Engineer: A lone arginine sits on a helix at this site on a YCII-related domain-containing protein from Bacillales.

The target is: MEQLEFLAIGKAKRENWLATMTPEEKAIMGKHLEYVRQMYAEGKVVLSGPCLDGAYGIIIYKAESAEDAQKFFENDPAVQTGVMDVELHPFKVGVMEGR

The starting minibinder, 94 residues long, is: SRDELRRHIRRMRTAAREIAKEVAEENGLDLDVADADFDLWLYAVLQAIEKHPKDSDDDILNEAEGILMFVLDGIGFSEKLSNEILKRLRKAMQ

Predicted structure:
């Protein structure tokens, strides 16, 4: 079984975003969290989480190809709406608890 | 005052964890609603107060709720149940 790993990173577009999120932005982030949970349930996410100080959030995807990883990334509501500045990078987990 | 806000935030921490435990139980969920997760939430909110001394109380409370949504997601609550927890928390804090 060949699995590639990719880092998705998302950063706020403005200062103090966590304090000033609008109801519309909160709704988008809720859909984002549900998407990530669904992808995890499908075996496509190694780990995910935000910096609680608002610096950024990450998802480590696992996929059979870069094309699949790009598709997973682009289907994220936070990416589709442009609510965050987002990037996708090839990644390799070096150490991880439970591996 | 900022002291009153901090006391309010500490009460929110206690209420939030108790409500989260109730919601998990009501829905038959086997989730670890750990004290440490809510201590982390508290730390993050208190740090926001220090970093943003000119933010309004409403801005701080908005941030506190946003951070709570992330913490609840990490525990394993769905968006629907996390929103229910927030709704009950708002009522409990009135």

How are its variants judged?

Analyst: Structures and outcomes alike come from computer prediction, with nothing measured in a lab. Each replacement is compared with the reference, the best design so far.

Engineer: The first round puts glutamine in place of Asp59, in the binder's third helix.

Analyst: It comes out ahead in the prediction and becomes the reference. Aspartate grazes target Ala19, while glutamine grazes Ala19 and Thr20. Such faint contacts don't explain the gain.

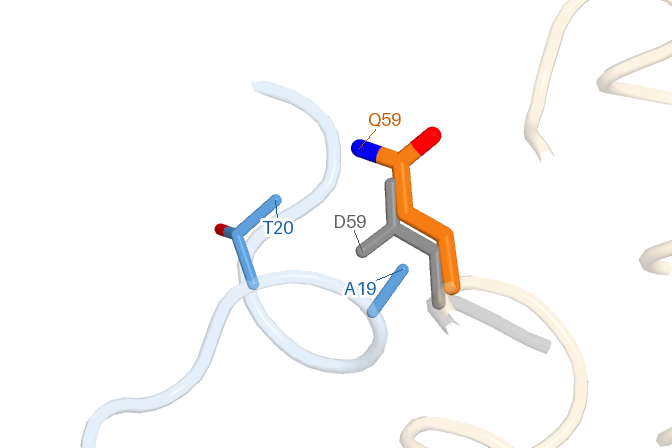
Glutamine (orange) in place of Asp59 (gray), with target Ala19 and Thr20 in blue. Each close-up shows one of several predicted models, with close polar atoms joined by dashes; some don't hold up in repeat predictions, and the text doesn't count them.

Engineer: And glutamate in place of Lys87, in the fourth helix?

Analyst: The score is about level, so lysine stays. Neither residue makes steady contact with the target, which probably explains why reversing the charge matters little.

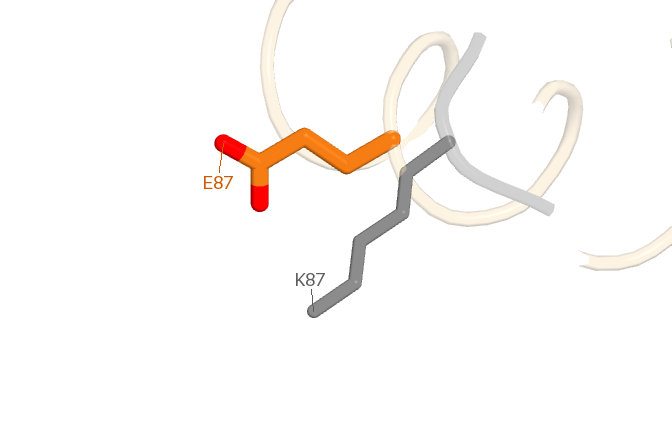
Glutamate in place of Lys87, with no target residue close enough to show.

Engineer: What about serine in place of Asn62, in the third helix?

Analyst: That is predicted to bind more weakly and is dropped. Asparagine rests on target Ala19 and hydrogen-bonds to Lys26 and the backbone of Ala19 and Met21. Serine only brushes Leu18, Ala19 and Lys26, apparently too short to make those bonds.

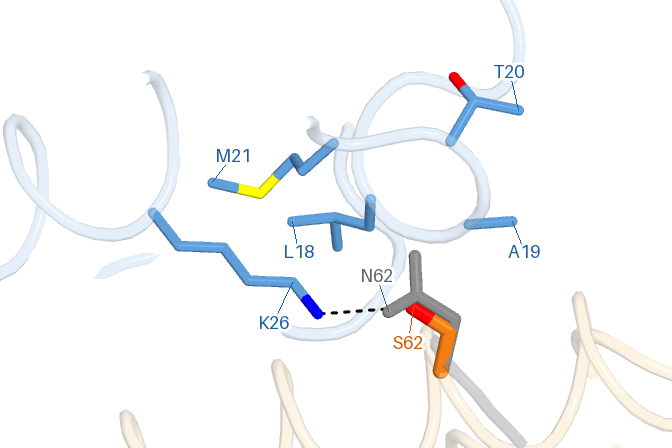
Serine in place of Asn62, with target Leu18 through Met21 and Lys26.

Engineer: Glycine in place of Phe70, further along that helix?

Analyst: The calculation strongly disfavors it, so phenylalanine stays. The ring lies against target Leu33 and Pro50, and without it the binder cannot be placed reliably. Glycine probably both empties a hydrophobic contact and loosens the helix.

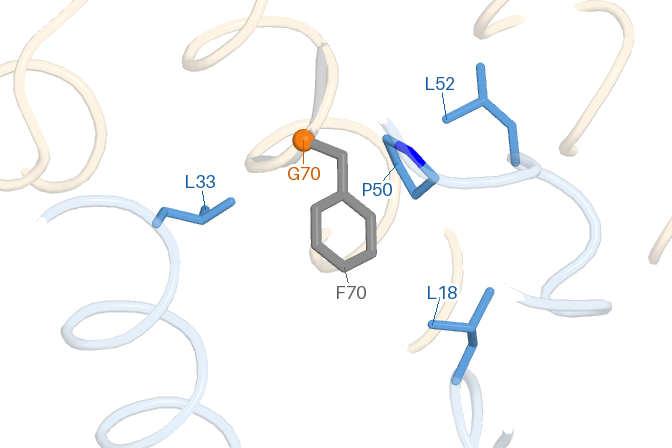
Glycine in place of Phe70, overlaid on the earlier pose, with target Leu18, Leu33, Pro50 and Leu52.

Engineer: How does methionine in place of Asp55, in a loop, fare?

Analyst: It roughly ties in the prediction and isn't kept. A hydrogen bond to target Asn16 gives way to packing against Asn16 and Ala19. Binder Phe70 gains contact with target Leu18, while binder His52 loses its hold on Asn16. These changes may cancel.

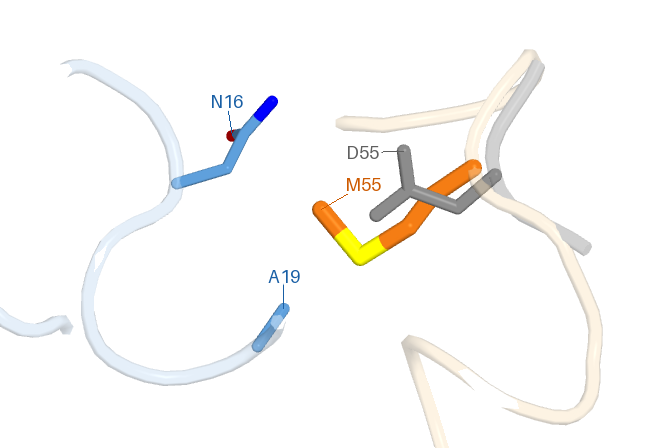
Methionine in place of Asp55, with target Asn16 and Ala19.

Engineer: Next is glutamine in place of Asp73, in the third helix.

Analyst: It is far inferior by the score and is set aside. Aspartate touches target Leu33 and forms a salt bridge with that arginine, Arg37. Glutamine lacks the charge, but its complex is too uncertain to show a cause.

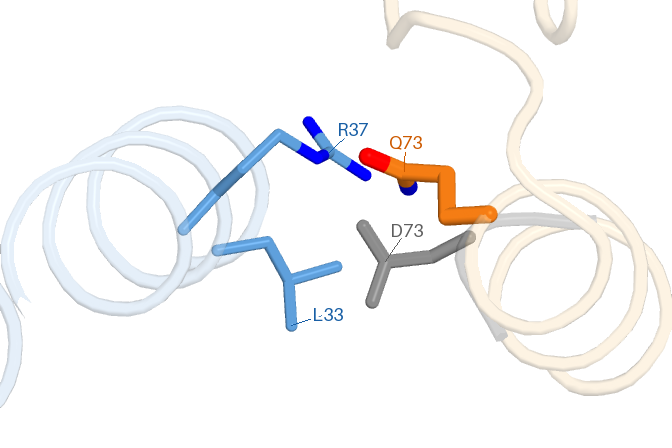
Glutamine in place of Asp73, with target Leu33 and Arg37.

Engineer: Alanine in place of Glu63, in the same helix?

Analyst: This is predicted to bind more tightly, and joins Gln59 in the reference. Both residues sit against target Leu18 and Ala19. Binder Ile67 now reaches Leu18 too, though binder His52 loses a hydrogen bond to target Asn16. A small, helix-friendly side chain plausibly suits this nonpolar patch better than a charged one.

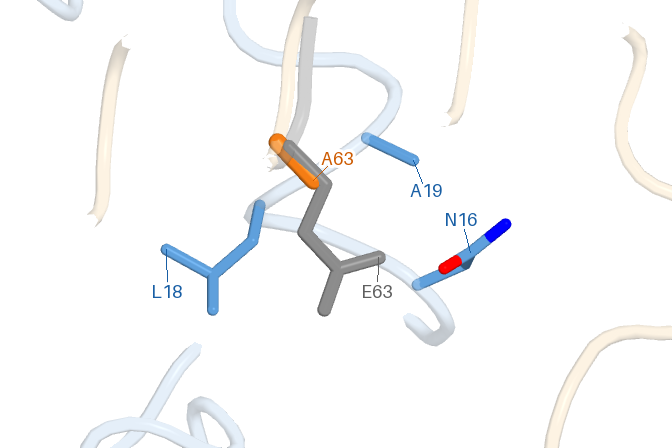
Alanine in place of Glu63, with target Asn16, Leu18 and Ala19.

Engineer: What does threonine in place of Asp73 do?

Analyst: It comes out far behind in the prediction, so aspartate remains. Contact with target Leu33 survives, but Arg37 loses both the salt bridge and a hydrogen bond with this residue's backbone. Threonine's branching near the backbone may also suit the helix poorly.

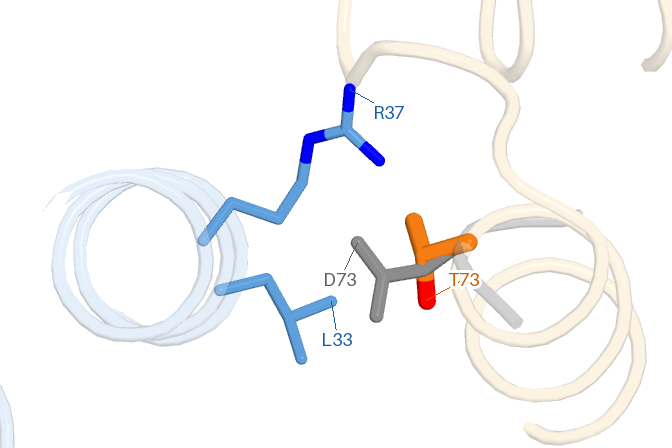
Threonine in place of Asp73, with target Leu33 and Arg37.

Engineer: And asparagine in place of Lys51, in the second helix?

Analyst: The calculation is indifferent, and the reference stands. Lysine only skims target Asp53 and asparagine makes no lasting contact, so little seems to be at stake.

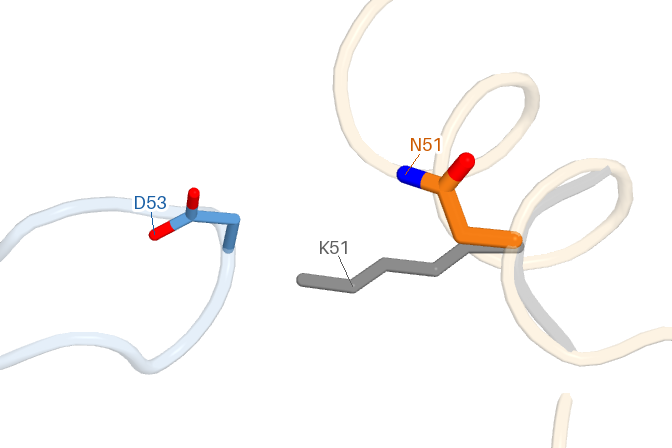
Asparagine in place of Lys51, with target Asp53.

Engineer: This round has valine in place of Gly66, in the third helix.

Analyst: It is strongly favored by the calculation and is carried forward. Glycine has no stable contact, whereas valine nestles against target Leu18, Met21 and Lys26, probably filling a hollow and steadying the helix. Binder Asn62 and the backbone of Ala63 also gain hydrogen bonds to the backbone of target Leu18, and binder Glu79 gains a salt bridge with target Lys31.

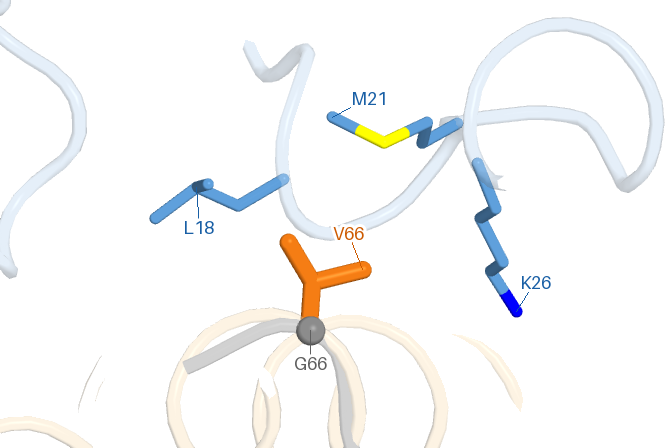
Valine in place of Gly66, with target Leu18, Met21 and Lys26.

Engineer: Leucine in place of Asn62?

Analyst: That is predicted to bind much more weakly and is discarded. Leucine is similar in size and touches target Ala19, Thr20 and Lys26, but its side chain cannot hydrogen-bond, which likely matters beside exposed backbone. The binder also loses Ala63's bond to Leu18, Val66's contact with Lys26 and Glu79's salt bridge.

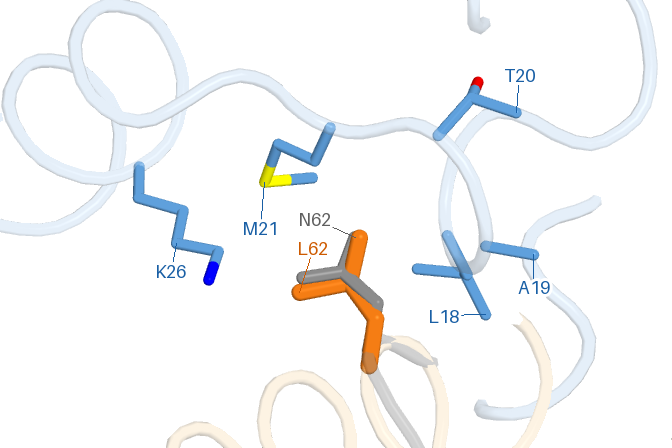
Leucine in place of Asn62, with target Leu18 through Met21 and Lys26.

Engineer: And tryptophan in place of Asn62?

Analyst: It is inferior by the score, so asparagine stays. Tryptophan leans on target Ala19 and Lys26 but keeps only the hydrogen bond to Met21's backbone. Binder Met69 and Val71 gain contacts with target Lys26 and Leu52, respectively, while target Leu18 loses its bond to Ala63 and its packing with Val66. Added bulk seems a poor substitute for asparagine's bonding.

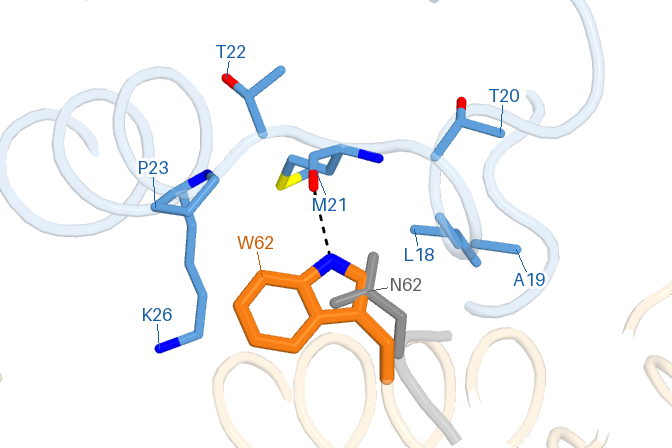
Tryptophan in place of Asn62, with target Leu18 through Pro23 and Lys26.

Engineer: What about serine in place of Asp73?

Analyst: It comes out about even in the prediction and isn't adopted. Like threonine, serine keeps target Leu33 and loses the bonds to Arg37, so that loss alone cannot explain this position. Side-chain shape may matter, or Val66, absent in the glutamine and threonine rounds, may make the salt bridge dispensable.

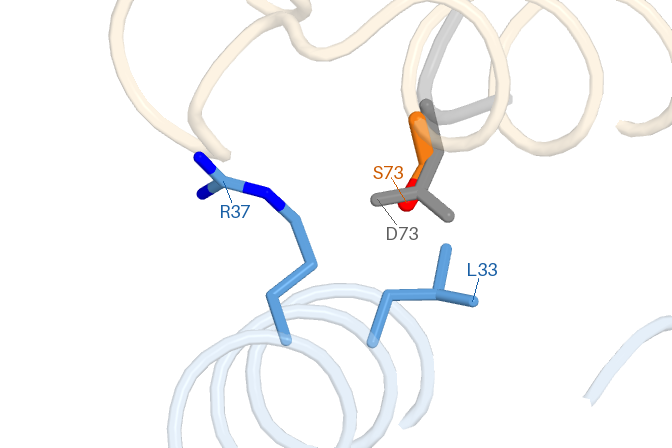
Serine in place of Asp73, with target Leu33 and Arg37.

Engineer: Methionine in place of Leu40, in the second helix?

Analyst: The score hardly moves, and leucine is retained. Leucine presses against target Leu52, which methionine scarcely reaches. Binder Val71 picks up contact with Leu52, perhaps compensating.

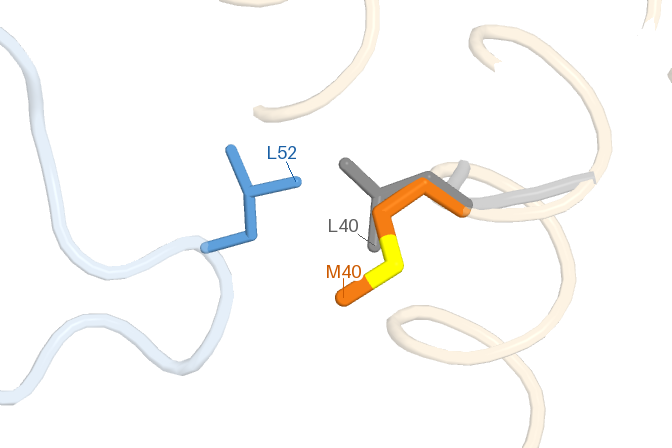
Methionine in place of Leu40, with target Leu52.

Engineer: How about leucine in place of Val66?

Analyst: It is heavily disfavored by the calculation, so valine stays. Leucine meets the same target residues, Leu18, Met21 and Lys26, but the binder loses Ala63's backbone bond and Glu79's salt bridge, and its Phe70 trades target Met29 for Leu52. The longer side chain may push the helix out of position.

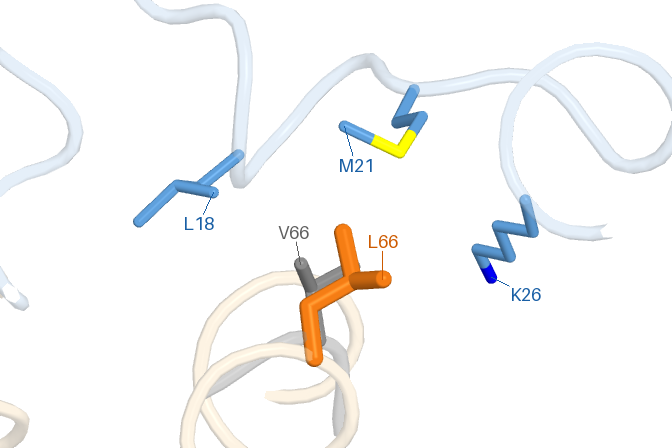
Leucine in place of Val66, with target Leu18, Met21 and Lys26.

Engineer: And methionine in place of Gln59?

Analyst: Predicted binding is about the same, so glutamine remains. Methionine settles against target Ala19, where glutamine only grazes Ala19 and Thr20, but the closer contact brings no evident benefit.

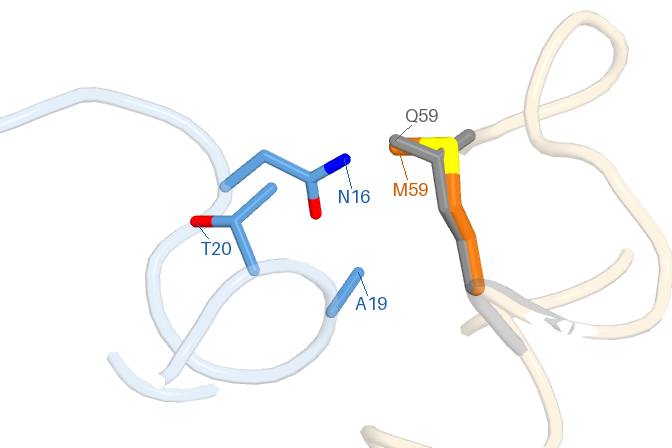
Methionine in place of Gln59, with target Asn16, Ala19 and Thr20.

Engineer: Which design ranks best overall?

Analyst: The one combining Gln59, Ala63 and Val66. It is far superior to the start by the score, with a confidently predicted interface.

Its sequence is: SRDELRRHIRRMRTAAREIAKEVAEENGLDLDVADADFDLWLYAVLQAIEKHPKDSDDQILNAAEVILMFVLDGIGFSEKLSNEILKRLRKAMQ

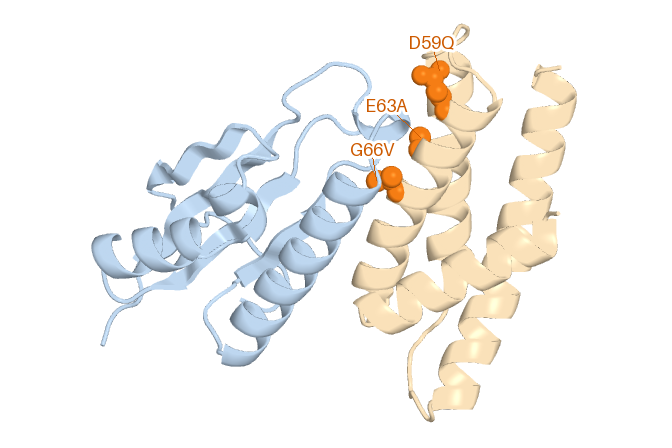
The whole final complex, with the target pale blue, the binder pale orange and side chains that differ from the start as orange spheres.

Engineer: So what does this target want from a binder?

Analyst: The predictions favor an interface carried by the binder's third helix. They prefer alanine at 63 against target Leu18 and Ala19, and valine at 66 against Leu18, Met21 and Lys26, where glycine seems too small and leucine too long. They favor asparagine at 62 for hydrogen bonds to the target's backbone, and phenylalanine at 70 to cover Met29, Leu33 and Pro50.

At binder position 73, facing target Arg37, aspartate is favored over glutamine and threonine, while serine is tolerated with Val66 present. At 59, neutral glutamine or methionine serves, and the replacements at 40, 51, 55 and 87 change little. The calculation argues against stripping the ring from 70, putting acidic residues at 59 or 63, or trading the hydrogen bonds at 62 for hydrophobic bulk.